User: The target is a DUF5615 family PIN-like protein from Cytophagales.

Target sequence: MKLLLDANLSYRLVKKLSDTFPDCLHVTRTGLPVPADDSMIWQWAKRNDYLIVTNDDDFYNLANLFGFPPNVVLLRMGNQSSSGVV

Starting minibinder sequence: MSEEEKIDLLVKAIKKVIKALEEIGMKASAEYESPSPAIIELAVSSEKELEREMEVVRENLRKARKENKGVLIIITVYSPQ

Co-folded model of the target and the binder:
Amino acid sequence: MKLLLDANLSYRLVKKLSDTFPDCLHVTRTGLPVPADDSMIWQWAKRNDYLIVTNDDDFYNLANLFGFPPNVVLLRMGNQSSSGVV
Amino acid sequence: MSEEEKIDLLVKAIKKVIKALEEIGMKASAEYESPSPAIIELAVSSEKELEREMEVVRENLRKARKENKGVLIIITVYSPQ
Repeated sequence: MKLLLDANLSYRLVKKLSDTFPDCLHVTRTGLPVPADDSMIWQWAKRNDYLIVTNDDDFYNLANLFGFPPNVVLLRMGNQSSSGVV
Repeated sequence: MSEEEKIDLLVKAIKKVIKALEEIGMKASAEYESPSPAIIELAVSSEKELEREMEVVRENLRKARKENKGVLIIITVYSPQ
């Protein structure tokens, strides 16, 4: 399974996912502009058959707007914490 | 690829993401809620708990994919602090 990792995920999570999924790709390595619009990320993942992993709730709205594919895993913080970020 | 093979890949990806979160000290906890056919919230706190609820997860994925060509999966994550 190819995973596309959003730019805002924590370094620890990115490293662990990259070790677990050999075909993992960080969004900054796609050749898209930096920063890339969320819609560009959506269409890129669709074209290249990637699953998006993100903590950005805007992808919920993109799913409703553009429809699937791609598949999305949205990580949502259950509590606000001054030190906790996914 | 068959529809069941696609479901298997999604389940495998979800399991590995939850395991990765656990290994960096995060916990995942949420209630099952399906506010639309294309969106699935997982109510599991560990890979072990996901295995226990596997048939429910697969059925929800089948339902979501029958109505759409994909799915958005929400995993709620808690800081270890």

All structures and binding outcomes discussed here are computed predictions, not measurements.

In the first round, what does L9→E/A13→I/V77→Y do to the binder?

Advisor: It is predicted to strengthen binding, and all three mutations enter the working design. On the binder's first helix, E9 rests against target M1, which leucine only grazed, and I13 reaches target L3 as well as M1 and F21. On its second strand, Y77 keeps the backbone hydrogen bonds to target R76 and G78 and lies along L75, R76 and M77, whereas valine met V86. The larger side chains at 13 and 77 plausibly cover more nonpolar surface, though no mutation can be credited alone.

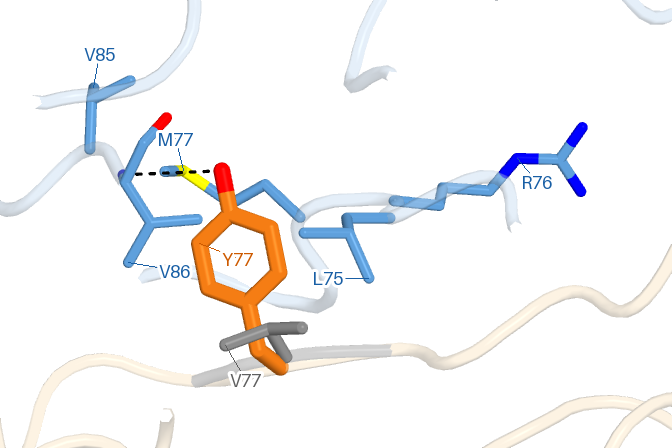
V77→Y beside target L75, R76 and M77, with the old side chain in gray, the new one in orange and target residues in blue. The close-ups each come from a single predicted structure, whose polar contacts are dashed; a bond that most other predictions lack is treated as absent in the text.

User: What about I24→W/V71→W/Y77→Q?

Advisor: Predicted binding is sharply reduced, so the working design stays. Q77 retains the backbone bonds but no longer lies against target L75 and R76. W24 trades target K16 for V86, and W71 spreads over target L51, N71, V72 and V73, while binder L10 and L21 lose target N71 and L13, respectively. Crowding by the tryptophans, removal of the tyrosine ring, or both could be responsible.

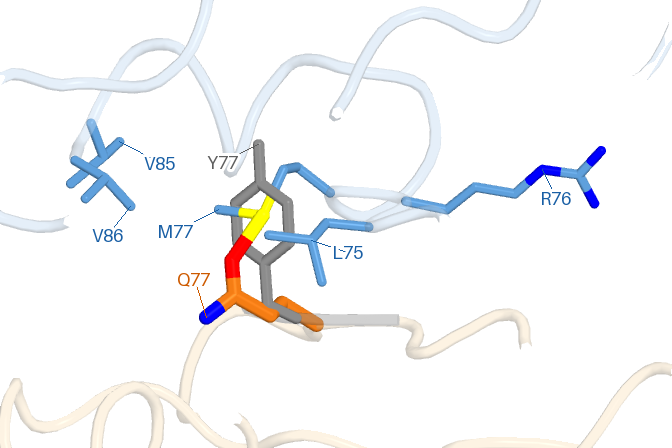
Y77→Q with target L75, R76, M77, V85 and V86.

User: How does K6→E/K69→G fare?

Advisor: This pair outperforms the working design in silico and is carried forward. K6 had no lasting partner, whereas E6 hydrogen-bonds to target N71, whose amide suits a carboxylate. Loop position 69 only brushes target F68 and P69 with either residue. Binder A20, V71 and Y77 also gain contact with target L17, N71 and V85, respectively. The new hydrogen bond may help, as may a more flexible loop.

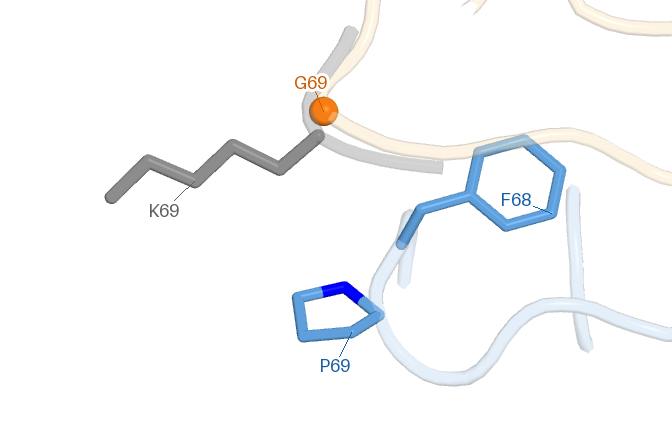
K69→G near target F68 and P69.

User: And E23→D/L72→H?

Advisor: The modelled interface deteriorates, and neither mutation is kept. D23 preserves the salt bridge to target K16. On the second strand, L72 sat among target Y60, F68, V72 and L74, but histidine holds only Y60 and V72, and binder I74 loses target Y60. A polar ring is probably a poor match for this hydrophobic patch.

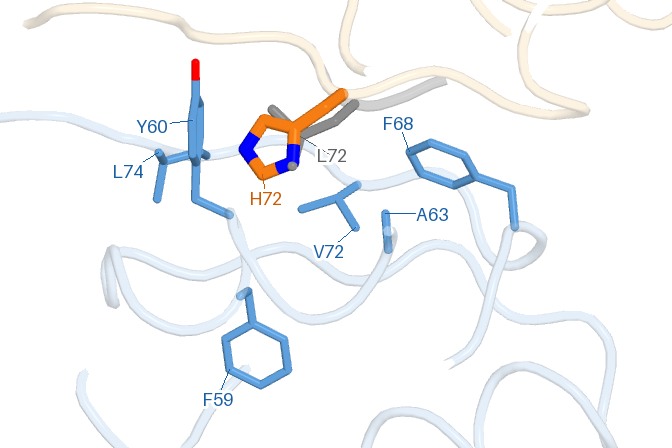
L72→H among target Y60, F68, V72 and L74.

User: What happens with E23→D/E33→M?

Advisor: Predicted binding is essentially unchanged, so the working design stands. D23 again pairs with target K16, and loop position 33 has no stable target contact before or after. Either acid appears adequate at 23, which points to L72→H as the likely cause of the previous round's decline.

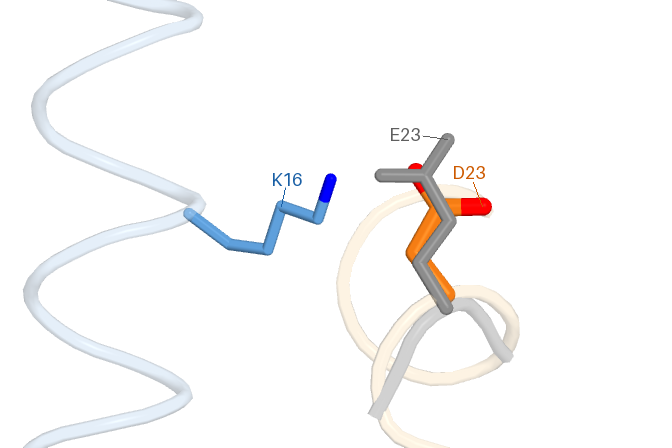
E23→D next to target K16.

User: What does I24→L/S34→D give?

Advisor: It performs about equally in silico and is not adopted. On the first helix, L24 meets target R12, L13 and K16 as isoleucine did, though without the backbone hydrogen bond to R12. Loop position 34 stays out of the interface. A few contacts elsewhere lapse, but a similarly sized aliphatic residue seems acceptable at 24.

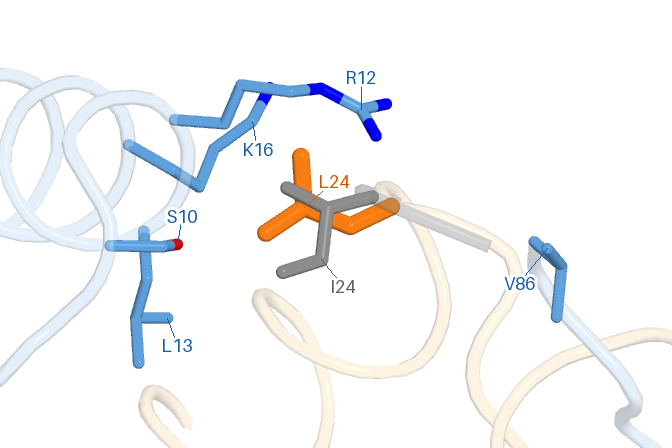
I24→L against target R12, L13 and K16.

User: How about A38→L/G70→T/Y78→Q?

Advisor: These loop mutations are predicted to weaken binding greatly and are discarded. L38 loses alanine's contact with target F68, and Q78 loses tyrosine's with target G78. T70 settles against target G67 and F68 and hydrogen-bonds to their backbone, yet binder L72 parts from F68. Added bulk may disturb the fit around that target ring, although the missing aromatic at 78 could matter as much.

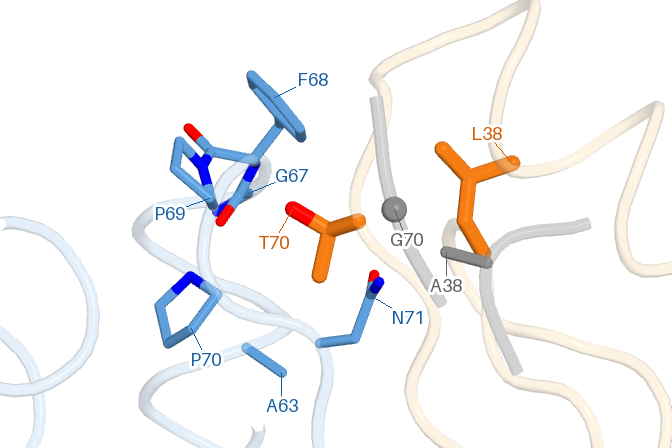
G70→T and A38→L around target G67, F68 and P69.

User: What comes of L21→E/A38→V/S79→G?

Advisor: The variant underperforms in silico and is set aside. Helix residue L21 touched target L13 and V86, while glutamate reaches only L13. V38 still meets target F68, and G79 gives up a faint contact with target G84. Binder Y77 also loses target V85 and its hydrogen bond to the V86 backbone. Placing a charge between nonpolar side chains is a plausible cost, though it is not tested alone.

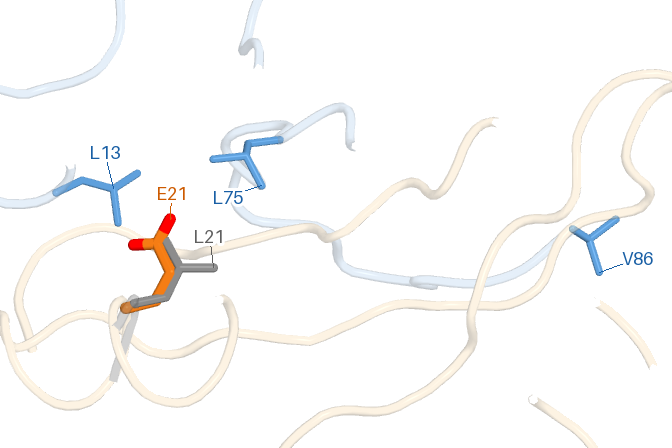
L21→E with target L13, L75 and V86.

User: And S34→D/R65→L?

Advisor: The modelled interface is about as good as before, and the working design is retained. D34 again finds no steady partner, while L65, on the second helix, only skims target N71, where arginine had no lasting contact. Both positions seem too peripheral for these changes to matter.

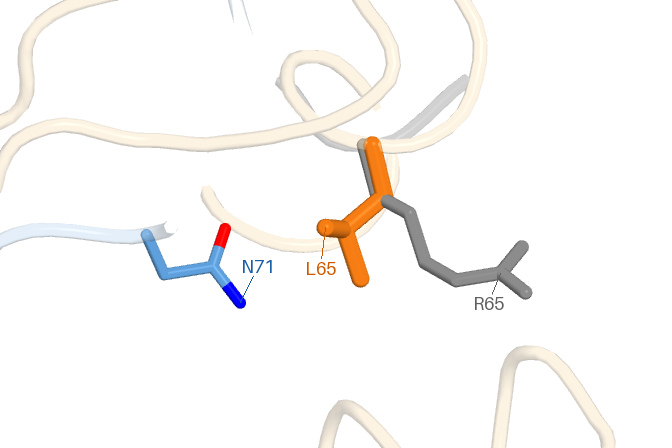
R65→L near target N71.

User: What is the result of I13→V/Y78→F?

Advisor: Predicted binding holds about level, so neither is taken up. V13 keeps target M1, L3 and F21 and adds L51. F78 rests on target G78 just as tyrosine did. This suggests that a smaller branched residue serves at 13 and that the hydroxyl at 78 is dispensable.

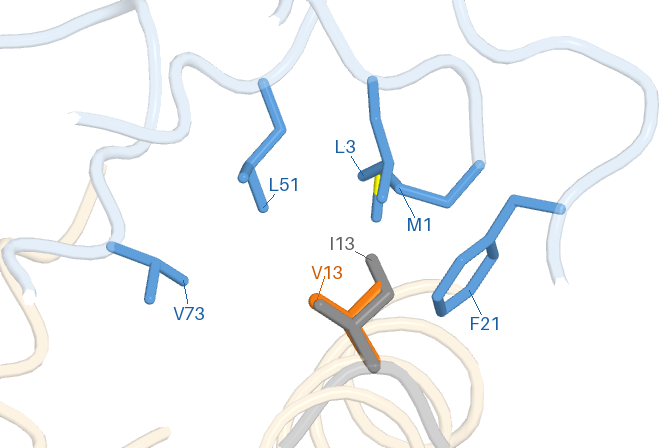
I13→V among target M1, L3, F21 and L51.

User: How does G70→E/Y78→D do?

Advisor: It underperforms by a wide margin in silico and is dropped. E70 presses against target P69 and N71 and hydrogen-bonds to N71, while binder E6 loses its own bond to that residue and V71 its packing there. D78 only grazes target G78 and N79. Glutamate may displace existing interactions, and aspartate offers no ring to lay on G78. As in the round with G70→T, positions 70 and 78 change together, so their effects cannot be separated.

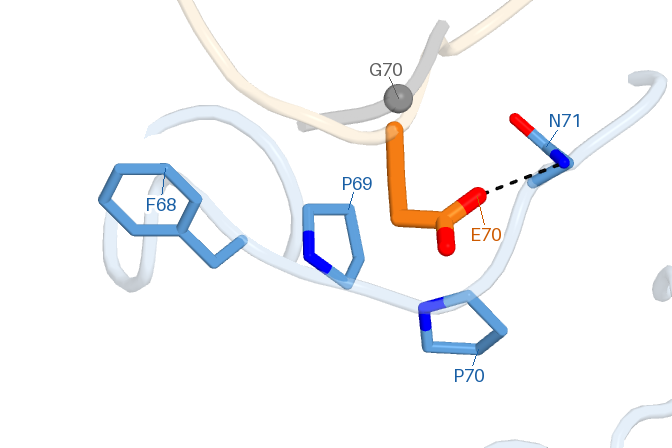
G70→E beside target F68, P69 and N71.

User: What about M26→S/L72→N/Y77→V?

Advisor: Predicted binding is reduced, leaving the working design as it is. Loop residue M26 lay on target G84 and V86, but serine hardly reaches V86. N72 hydrogen-bonds to the backbone of target Y60 and keeps F68, yet loses V72 and L74. V77 maintains the strand pairing and touches target V86, without tyrosine's broad coverage or its hydrogen bond to V86. Each mutation removes nonpolar contact, so each may contribute.

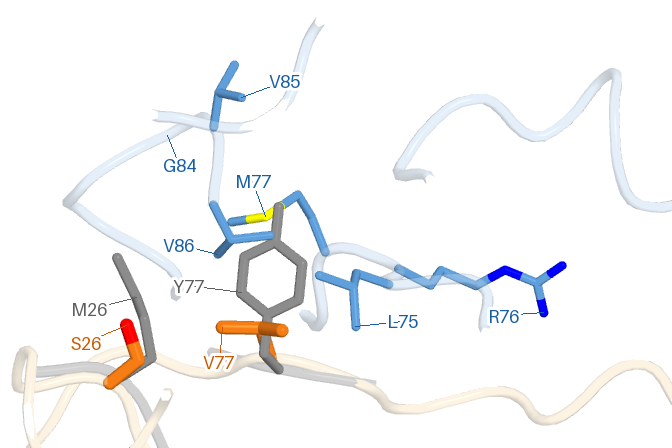
Y77→V and M26→S with target L75, M77, G84 and V86.

User: What does S36→K/A38→G do?

Advisor: The modelled interface improves, and both mutations join the working design. K36 lightly touches target Y60 and N64, where serine had no stable contact, and G38 has less contact with target F68 than alanine did. Binder I24 and Y77 lose target K16 and V85, respectively. These contacts do not explain the gain; a change in the loop's preferred shape is one possibility.

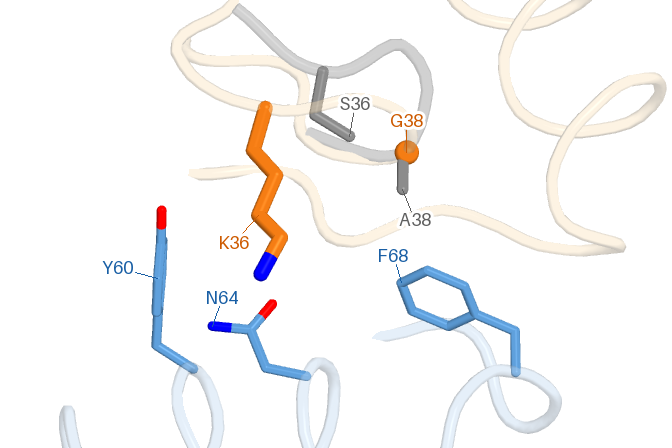
S36→K and A38→G near target Y60, N64 and F68.

User: And L10→W/M26→I/K36→A?

Advisor: This set is predicted to weaken binding and is not kept. On the first helix, W10 contacts target N71 in place of leucine's partner, M1. I26 holds target V86 but loses G84, and A36 retains only a glancing contact with target Y60. Leucine and methionine may simply fit their sites better, though the loss cannot be assigned to one mutation.

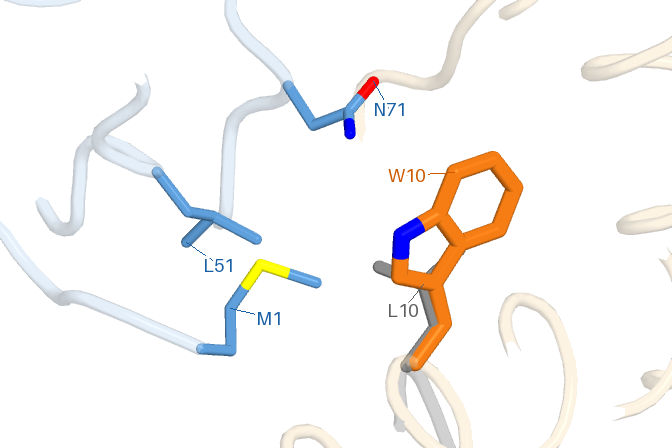
L10→W with target M1, L51 and N71.

User: How does L10→Q/M26→V/G69→P turn out?

Advisor: The modelled interface deteriorates, so the working design remains. Q10 leaves target M1 and scarcely meets N71, while V26 loses both target G84 and V86. P69 leans more fully on target F68, but the binder shifts on the target and its L72 loses target L74. Lost packing at 10 and 26 is again a candidate cause, as is a stiffer loop.

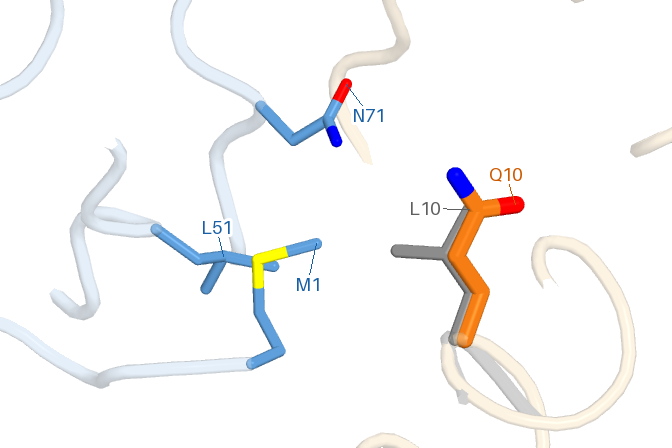
L10→Q with target M1, L51 and N71.

User: What happens with L72→F/I73→Y/Y77→V?

Advisor: It underperforms in silico and is passed over. F72 adds target F59 and A63 to leucine's partners, but Y73 loses isoleucine's contact with target V73, and the V77 side chain meets only target L75. Binder L21 and M26 both lose target V86. The backbone bonds between the strands persist, so side-chain fit is the likelier problem. Whether F72 would help alone remains open.

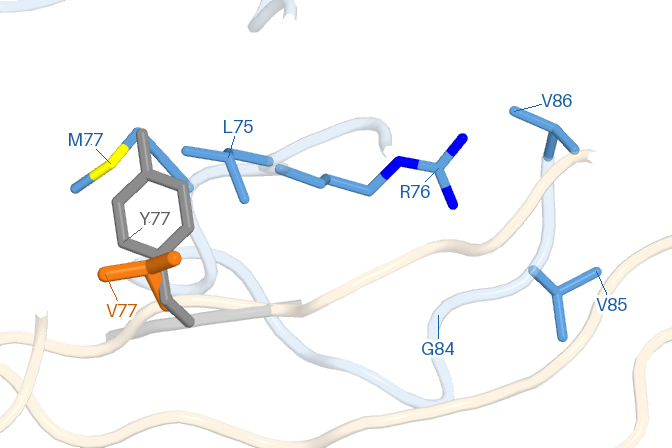
Y77→V beside target L75, R76, M77 and V86.

User: What about I24→L/K63→R?

Advisor: Predicted binding is much the same, and the working design does not change. L24 keeps target R12 and L13 and adds K16, but lacks the backbone hydrogen bond to R12. Position 63, on the second helix, has no steady target partner with either residue. Leucine again looks like an even exchange at 24.

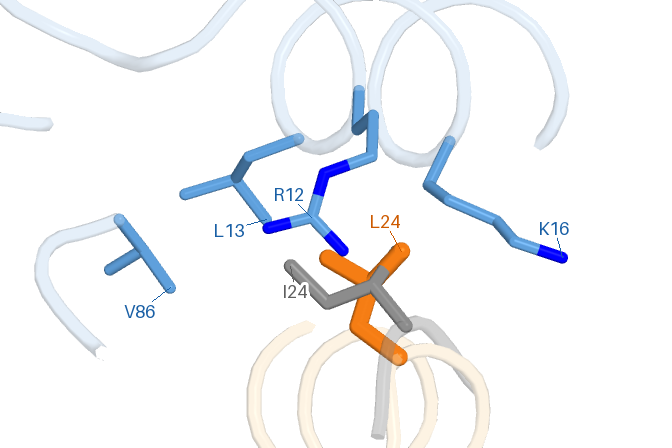
I24→L with target R12, L13, K16 and V86.

User: And K27→E/N68→Q?

Advisor: The pair roughly matches the working design in silico and is not adopted. Loop position 27 makes no lasting target contact with either charge, and Q68, on the second helix, sits against target F68 as asparagine did. The longer amide appears to be tolerated.

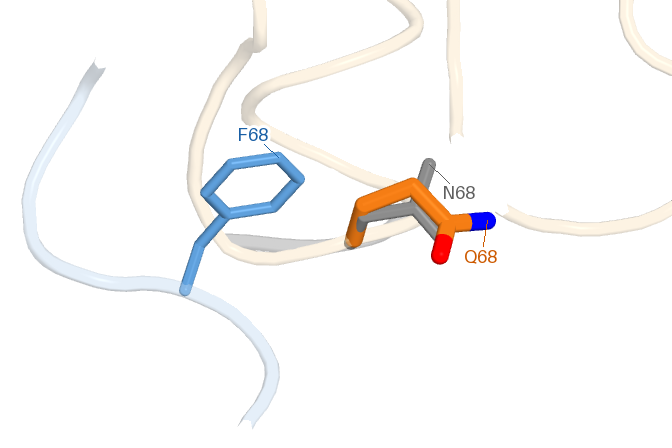
N68→Q against target F68.

User: Which design is best overall?

Advisor: It is the working design carrying K6→E/L9→E/A13→I/S36→K/A38→G/K69→G/V77→Y. Its predicted binding is greatly improved over the start, and its interface is modelled with confidence.

Final sequence: MSEEEEIDELVKIIKKVIKALEEIGMKASAEYESPKPGIIELAVSSEKELEREMEVVRENLRKARKENGGVLIIITYYSPQ

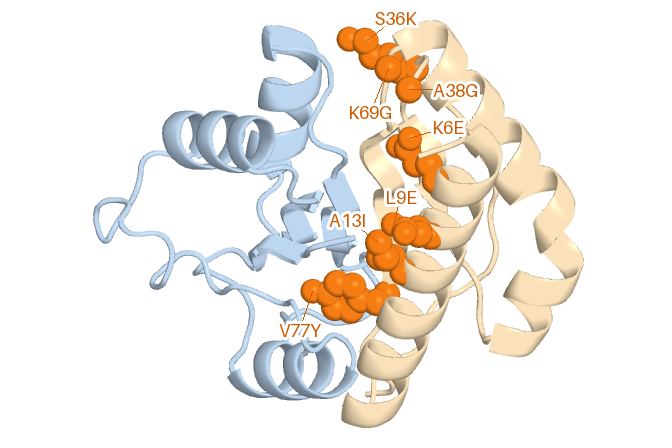
The whole final complex, with the target in pale blue, the binder in pale orange and side chains that differ from the start as orange spheres.

User: What does this target want from a binder?

Advisor: The predictions favor a binder strand whose residues 71, 73, 75 and 77 pair through the backbone with target V72, L74, R76 and G78, supported by hydrophobic side chains. Leucine at 72 suits the patch formed by target Y60, F68, V72 and L74, and isoleucines at 73 to 75 cover the adjoining surface. Tyrosine at 77 spans target L75 to M77 and reaches V86, while either tyrosine or phenylalanine at 78 covers target G78.

On the first helix, they favor aliphatic residues: leucine at 10 against target M1, isoleucine or valine at 13 against target L3 and F21, leucine at 21 between target L13 and V86, and isoleucine or leucine at 24 by target R12 and L13. Around these, binder E6 bonds to target N71, E9 to the backbone of target M1, and an acid at 23 pairs with target K16. In the loops, the preferred design has methionine at 26 over target G84 and V86, and glycines at 38, 69 and 70 near target F68.

The predictions argue against polar replacements at 10, 21, 72, 77 and 78, shorter side chains at 26 and 77, added bulk at 38 and 70, and large aromatics at 10, 24, 71 and 73. These are inferences from mutations made in groups. A recurring pattern is that a new contact or hydrogen bond can accompany weaker predicted binding when established packing is lost alongside it.